Side-chain changes in a minibinder designed against the thioesterase PaaI

The target was the acyl-coenzyme A thioesterase PaaI from Mucispirillum, and the starting design was a helical minibinder of 77 residues. All structures and effects described here came from computational prediction and assessment of the interface, and none was measured.

Target sequence: MTEELKHIKEYHSTHNAFAKAMNIKILDIDKGYAKTIMELKSQHKNSMGITHGGAIFAIVDTTLGAAATAYGTFAVTAAANISYIKAGTKGPLTAEARELSKTRKLGTYEVKVYDGDQSLIAIAQATMYRKDKPYPPVEEEK

Starting binder sequence: SHEELMKGFTPEQLAAAYEVLSGLGNVFEDGDLDPEDWEKLKEAKKAQVRSLGAAFNDPEFEETLMKIVLEIIEENQ

Modelled complex:
Amino acid sequence: MTEELKHIKEYHSTHNAFAKAMNIKILDIDKGYAKTIMELKSQHKNSMGITHGGAIFAIVDTTLGAAATAYGTFAVTAAANISYIKAGTKGPLTAEARELSKTRKLGTYEVKVYDGDQSLIAIAQATMYRKDKPYPPVEEEK
Amino acid sequence: SHEELMKGFTPEQLAAAYEVLSGLGNVFEDGDLDPEDWEKLKEAKKAQVRSLGAAFNDPEFEETLMKIVLEIIEENQ
Repeated sequence: MTEELKHIKEYHSTHNAFAKAMNIKILDIDKGYAKTIMELKSQHKNSMGITHGGAIFAIVDTTLGAAATAYGTFAVTAAANISYIKAGTKGPLTAEARELSKTRKLGTYEVKVYDGDQSLIAIAQATMYRKDKPYPPVEEEK
Repeated sequence: SHEELMKGFTPEQLAAAYEVLSGLGNVFEDGDLDPEDWEKLKEAKKAQVRSLGAAFNDPEFEETLMKIVLEIIEENQ
């Protein structure tokens, strides 16, 4: 992993308050690729004891952001959809985002989410728009 | 107005529509797209709208939202 990628990964872990609140951690990051993990807590589960669809989307969104910002700029989701394949009951959840194709400003991604038994529980397709603004933001530290 | 076209949407459909439109707004704030980017964005948004139309099982919702999305893309192209 390059120093730039280490810096991007660290910036996400310290500045992504939503991911931190959801207990999502980046395991691996590269240009157009990321892998994350989310330990399941009671707050991730609905009244039936299965993982909220919103919690699954949260790990998808975090993983897309990591993969797209690895190019060194801010990135935003231009389009996304998710298919929930089966109930997630056993943690941790892992997600893996892979860029399938890109243009200058856009990347098409597939994200697969697995439960603690390594069963596929969700799949998402998304298009990420890469901004021009550098990520992490330019700071005057040093 | 696009807002008037959406007045027939259920609360759930309206929430989905605003999410679709928010994704376009995020892209347009930069406005730095070449022709290949515009085609990729257009196809991505069409696929997103079709998926929502299927999920709601509501062809009129799909058709209306598709019209709005494509008009907004064209206006910013």

The binder lay across several target strands and the adjoining loops. On its second helix, Asn26 rested on target Val76, and Val27 on target Ala78 and Tyr129. Binder Glu29 formed a salt bridge with target Lys131, and Asp30 hydrogen-bonded to target Tyr129. In the following loop, Leu33 also leaned on that tyrosine, while Asp32 and Asp34 paired with target Arg104.

From the binder's third helix, Asp37 and Lys40 engaged the target region around Thr103. Farther along, Ala44 sat against target Thr127, Lys45 hydrogen-bonded to the backbone of target Ala78, and Gln48 lay on target Ala79. Each variant was made from, and compared with, the best design up to that point, called the parent sequence.

For Asp34Glu/Ala44Thr, the predicted change in binding was a large decrease. The variant could not be placed on the target with confidence, so its contacts were unknown. A longer acid at binder position 34 might have shifted the salt bridge to target Arg104, or a branched threonine might have crowded target Thr127 where alanine had fitted. The two effects could not be separated, and the starting design remained the parent sequence.

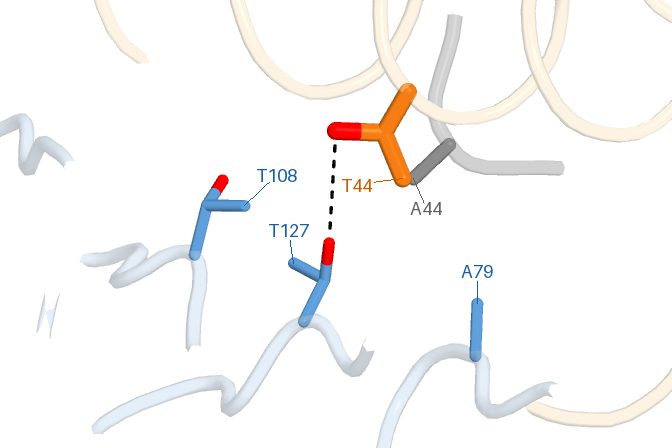
Ala44Thr near target Ala79, Thr108 and Thr127, with the old side chain in gray, the new one in orange and target residues in blue. In every panel, a dashed line is a polar contact in that particular model; a bond that most other predictions lack is treated as absent in the text.

In this binder, Asp37Glu/Ala47Arg was predicted to boost binding. Glu37 kept the aspartate's hydrogen bonds to target Thr103 and to the backbone of Arg104 and Lys105, along with the salt bridge to Arg104. Its longer side chain also settled against target Thr103 and Leu106. Binder Arg47 only brushed target Asn81, Gln125 and Thr127, where alanine had made no consistent contact.

Elsewhere, binder Leu33 gained contact with target Lys105 and Leu106, and Asp30 formed a salt bridge with target Lys131, although Lys40 lost its hydrogen bond to target Ser101. A closer fit around the basic loop was a plausible explanation, but neither change was tested alone. Both were carried forward.

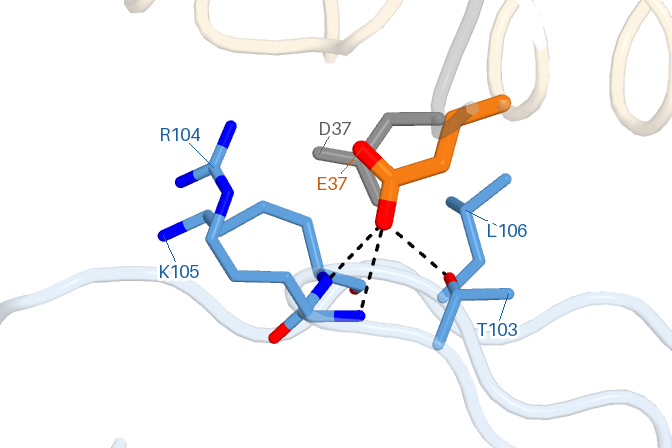
Asp37Glu beside target Thr103, Arg104, Lys105 and Leu106.

With Ala44Gln/Lys45Tyr, predicted binding deteriorated sharply relative to the parent sequence. Like the alanine before it, binder Gln44 only grazed the target strands. Tyr45 kept the hydrogen bond to the backbone of target Ala78 and added packing on that residue, and new hydrogen bonds appeared at binder Asn26 and Asp32. These contacts did not explain the decline, though the larger side chains may have been hard to accommodate against the strands. The pair was dropped.

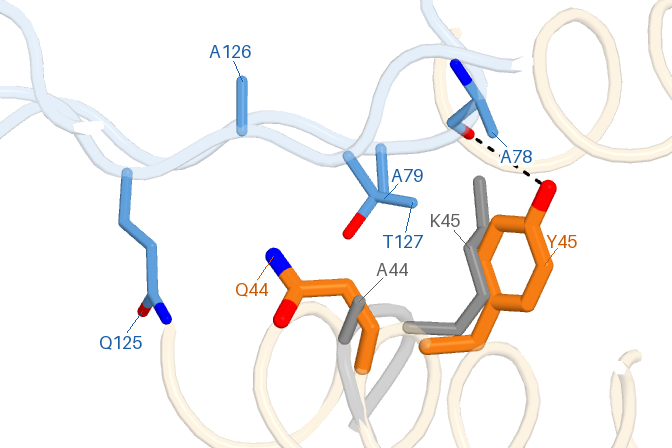
Ala44Gln/Lys45Tyr with target Ala78, Ala79, Gln125, Ala126 and Thr127.

Under Leu41Ile/Arg47Ser, the interface with the target was predicted to become weaker. Binder Leu41 had lightly touched target Ala78 and Leu106, whereas Ile41 pressed on Leu106. Ser47 replaced the glancing contacts of arginine with a hydrogen bond to target Asn81, and binder Asp30 lost its salt bridge to target Lys131. Isoleucine branches closer to the backbone than leucine and may have altered how the helix sat, but its role was not isolated. Neither change was kept.

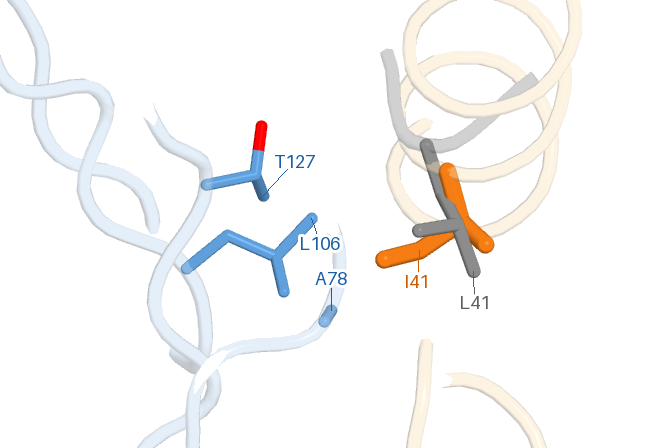
Leu41Ile near target Ala78, Leu106 and Thr127.

The computed effect of Asp32Tyr on binding was a decrease. In the parent sequence, binder Asp32 lay against target Lys105 and formed a salt bridge with it, while also sitting near the like-charged target Asp132. Tyrosine removed that repulsion but kept only a backbone hydrogen bond to target Arg104. Binder Asp30 also lost its hydrogen bond to target Tyr129 and its salt bridge to Lys131. An acid beside the basic loop appeared to be worth more than the repulsion cost, and Asp32 stayed.

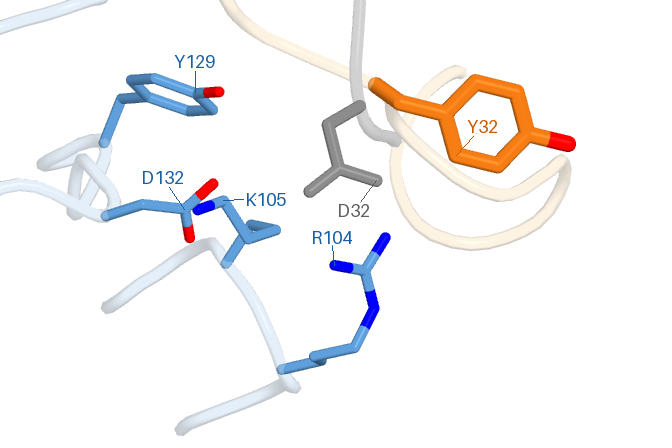
Asp32Tyr among target Arg104, Lys105, Tyr129 and Asp132.

The pair Glu37Gly/Lys45Leu was predicted to reduce binding. Glycine gave up the glutamate's hydrogen bonds and salt bridge with the target loop, leaving a faint contact with target Leu106. Leu45 still lay on target Ala79 but had no polar group to offer the backbone of Ala78. Binder Leu41 moved against target Ala78, evidently without making up the difference. Either loss of polar contact could have mattered, as could glycine's tendency to loosen a helix. The parent sequence was retained.

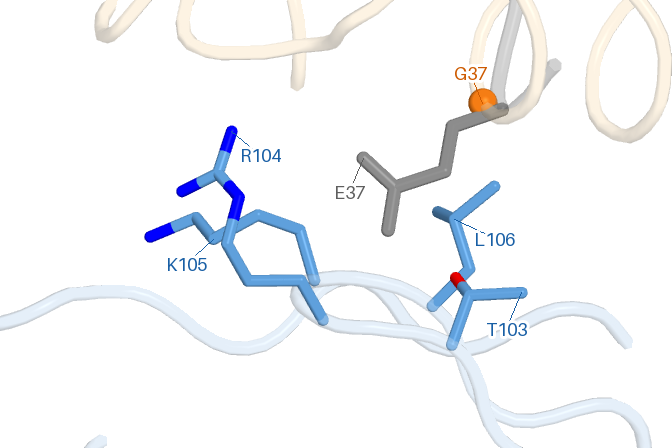
Glu37Gly beside target Thr103, Arg104, Lys105 and Leu106.

For Lys45His/Gln48Met, modelled binding fell below that of the parent sequence. Binder His45 preserved the hydrogen bond to the backbone of target Ala78, and Met48 covered target Ala79 and Ala80 much as glutamine had. Binder Arg47 gained a hydrogen bond to target Gln125, and Asp32 gained a backbone hydrogen bond to target Tyr129. The contacts offered no clear reason for the result, and the variant was set aside.

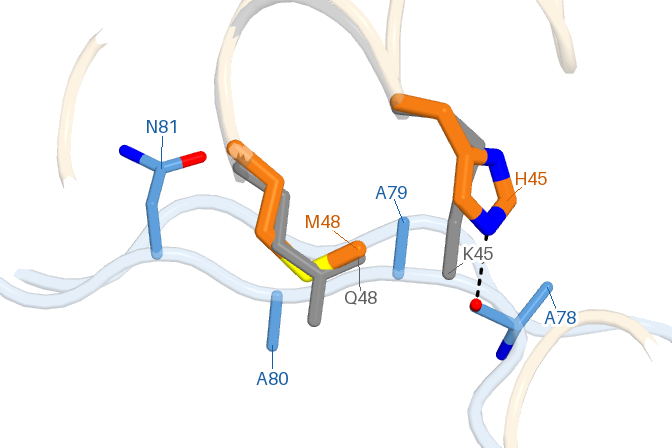
Lys45His/Gln48Met along target Ala78, Ala79, Ala80 and Asn81.

Under Gln48Glu, the predicted interface became stronger. Binder Glu48 kept the packing on target Ala79 and Ala80 and added a hydrogen bond to the backbone of Ala80. Glutamate is nearly the same shape as glutamine, but its carboxylate is a stronger acceptor, which probably suited an available backbone amide on this strand. The gain came even though binder Asp30 lost its salt bridge to target Lys131, so that bridge alone was a poor guide to outcome. Glu48 joined Glu37 and Arg47 in the parent sequence.

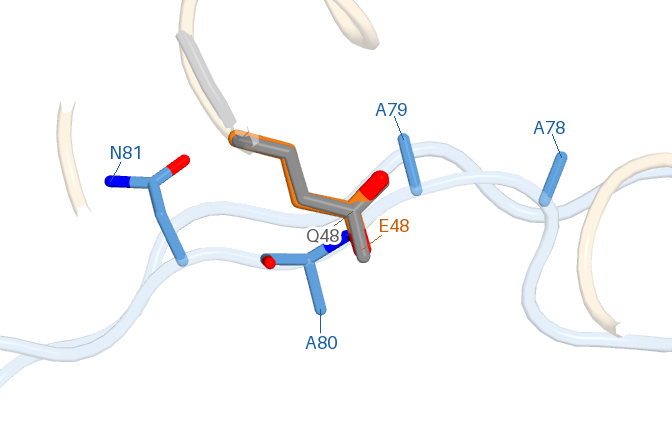
Gln48Glu along target Ala78, Ala79, Ala80 and Asn81.

The predicted result of Leu41Gln was a large decrease in binding. No reliable arrangement of the complex emerged. Binder Leu41 had only skimmed target Ala78 and Leu106, but both are nonpolar, and an amide placed there might have been shielded from water without finding a hydrogen-bond partner. The leucine may also have supported the binder's own fold. The change was discarded.

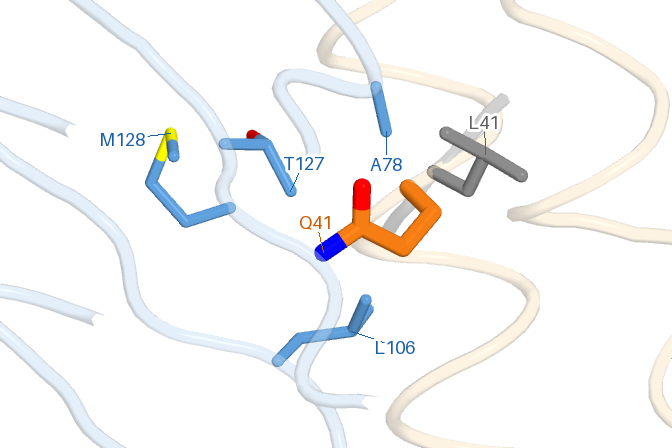
Leu41Gln laid onto the earlier design's pose, near target Ala78, Leu106, Thr127 and Met128.

In the same parent sequence, Leu41Arg was predicted to reduce binding greatly. Again the binder's position was too uncertain for contacts to be read. Arginine would have brought a long, positively charged side chain to a nonpolar spot near the target's basic loop. Together with the glutamine variant, this suggested that binder position 41 needed a hydrophobic residue despite its light contact with the target. Leucine was kept.

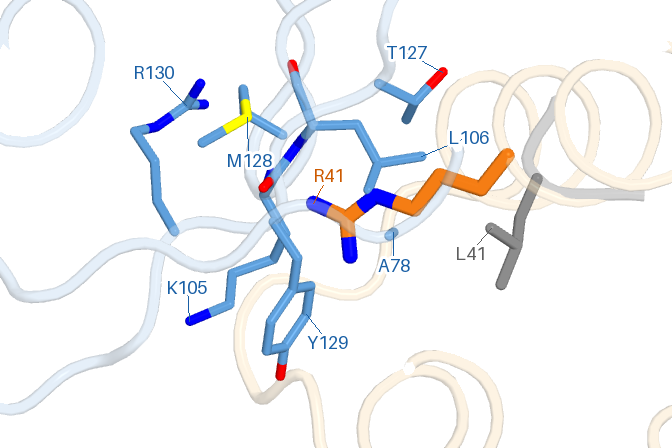
Leu41Arg laid onto the earlier design's pose, with nearby target residues including Ala78, Lys105, Leu106 and Tyr129.

With Ala44Lys/Arg47Gln, computed binding was far poorer than for the parent sequence. Binder Lys44 skimmed target Thr108 and Gln125 as well as Ala79 and Thr127, without forming a firm contact, and Gln47 only grazed target Asn81. Binder Leu41 gained packing on target Ala78, but Glu48 lost its packing on Ala79 and Ala80. A larger residue at position 44 may have held this part of the helix away from the strand. That fitted the threonine and glutamine variants too, though each had included a second change. The pair was not adopted.

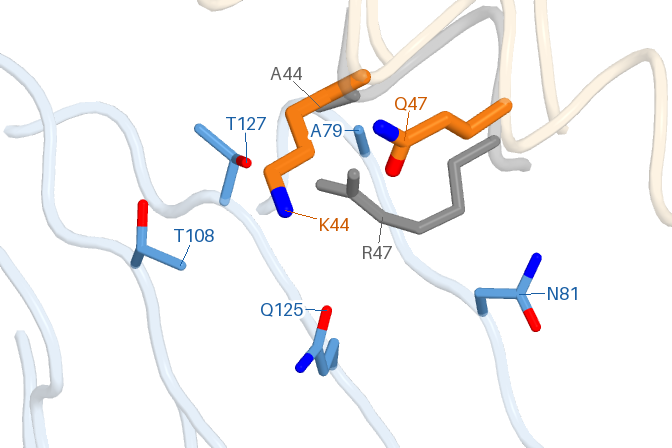
Ala44Lys/Arg47Gln facing target Ala79, Asn81, Thr108, Gln125 and Thr127.

Under Gly23Ser/Arg47Ala, the interface was predicted to be about as strong as before. Binder Gly23 had scarcely met target Thr77 and Ala78, whereas serine rested on Ala78 and hydrogen-bonded to its backbone. Ala47 kept only a faint contact with target Asn81. A gain at one position may have offset a loss at the other, or both changes may have mattered little. The parent sequence stood.

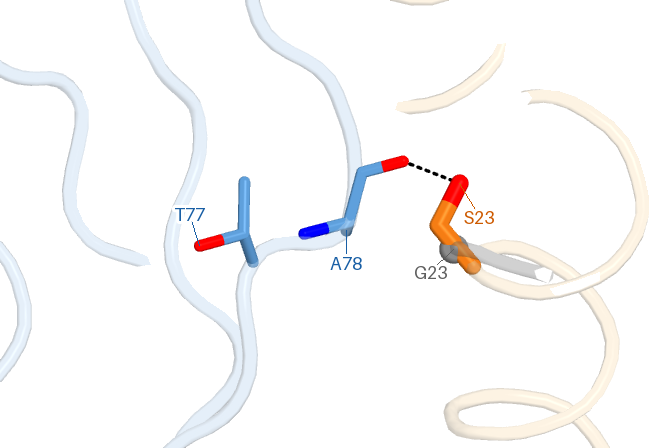
Gly23Ser beside target Thr77 and Ala78.

For Phe28Leu, the predicted change in binding was an increase. Neither side chain made lasting contact with the target, so the effect was presumably indirect. Binder Asn26 gained a backbone hydrogen bond to target Lys131 and Asp30 regained its salt bridge to that lysine, while Leu33 lost contact with target Lys105. The smaller residue may have let the end of the second helix sit more favorably. Leu28 was carried forward.

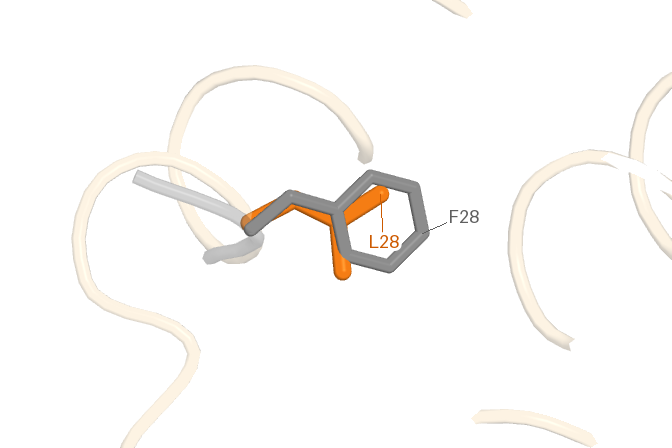
Phe28Leu, with no target residue close enough to be drawn.

In this background, Leu33Trp was predicted to reduce binding severely. Tryptophan kept the leucine's contacts with target Leu106 and Tyr129 and also reached Lys105, to which binder Asp32 gained a backbone hydrogen bond. However, binder Asn26 and Asp30 both lost their polar links to target Lys131. The bulky ring probably displaced the neighboring binder segment, at a cost greater than the value of the added contact. Leu33 was retained.

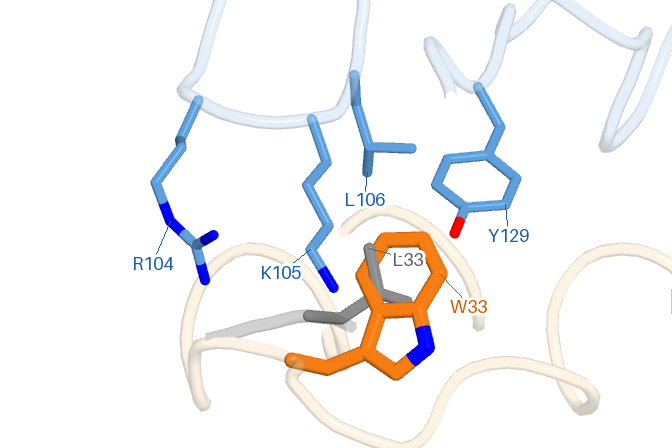
Leu33Trp among target Arg104, Lys105, Leu106 and Tyr129.

With Leu41Phe/Glu48Ser, predicted binding dropped far below that of the parent sequence. Binder Phe41 pressed on target Ala78. Ser48 kept the hydrogen bond to the backbone of target Ala80 but no longer covered Ala79 and Ala80. On the second helix, Asn26 lost contact with target Val76 and Lys131, and Glu29 lost its salt bridge to Lys131. The ring may have shifted the binder, or serine may have been too short, and the variant could not distinguish these causes. It was dropped.

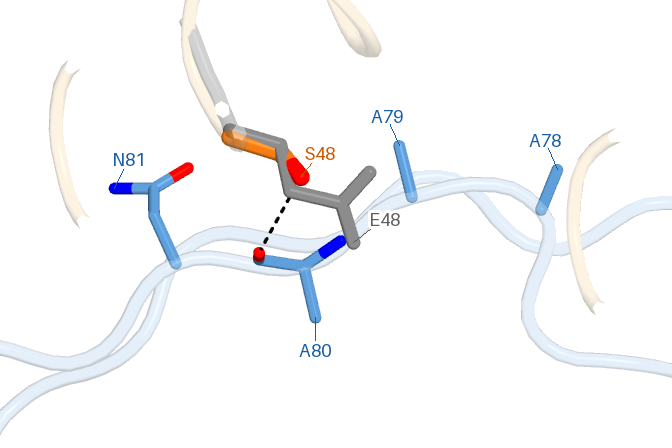
Glu48Ser along target Ala78, Ala79, Ala80 and Asn81.

Under Glu37Trp/Glu48Tyr, the interface was predicted to become much weaker. The model found no dependable placement for the binder. Both glutamates had hydrogen-bonded to the target backbone, Glu37 at Arg104 and Lys105 and Glu48 at Ala80. Large, uncharged rings were unlikely to reproduce that geometry, and tryptophan could not form the salt bridge to target Arg104. Neither change could be blamed alone, and neither was kept.

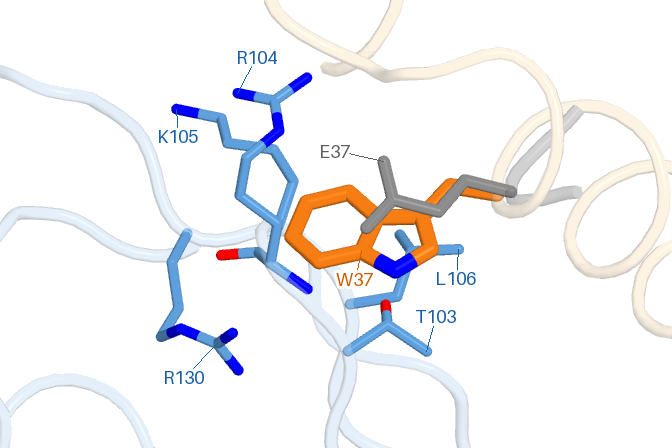
Glu37Trp laid onto the earlier design's pose, near target Thr103, Arg104, Lys105, Leu106 and Arg130.

The best design overall carried Phe28Leu/Asp37Glu/Ala47Arg/Gln48Glu. It was predicted to bind far better than the starting design, and its interface was modelled with confidence.

Final binder sequence: SHEELMKGFTPEQLAAAYEVLSGLGNVLEDGDLDPEEWEKLKEAKKREVRSLGAAFNDPEFEETLMKIVLEIIEENQ

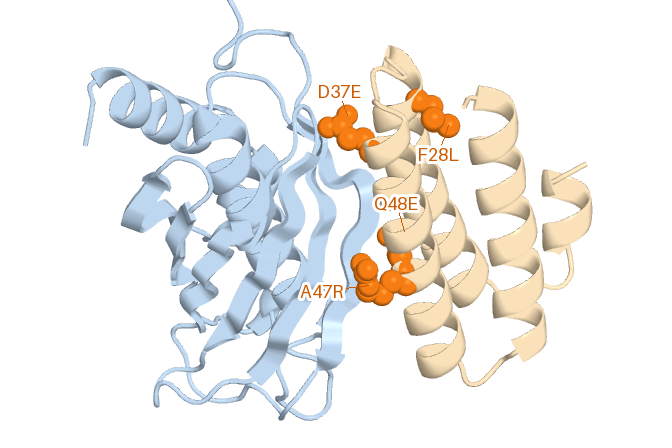
The whole final complex, with the target in pale blue, the binder in pale orange and the side chains that differ from the start as orange spheres.

The predictions favored a binder that met the target's basic loops with acids. Glu37 made extensive contact with target Thr103 through Leu106, Asp32 and Asp34 paired with target Arg104 or Lys105, and Glu29 and Asp30 paired with target Lys131. Along the target's alanine-rich strand, the favored residues combined packing with a hydrogen bond to the backbone, as Lys45 did at Ala78 and Ala79, and Glu48 at Ala79 and Ala80.

Between these polar contacts, the predictions favored moderately sized hydrophobic residues: binder Val27 and Leu33 on target Tyr129, and Leu41 near target Ala78 and Leu106. Leucine was also preferred to phenylalanine at binder position 28, away from the target, while the need for arginine at position 47 remained uncertain. The predictions argued against tyrosine in place of Asp32, tryptophan at 33, polar or charged residues at 41 and, on evidence from paired changes only, residues larger than alanine at 44.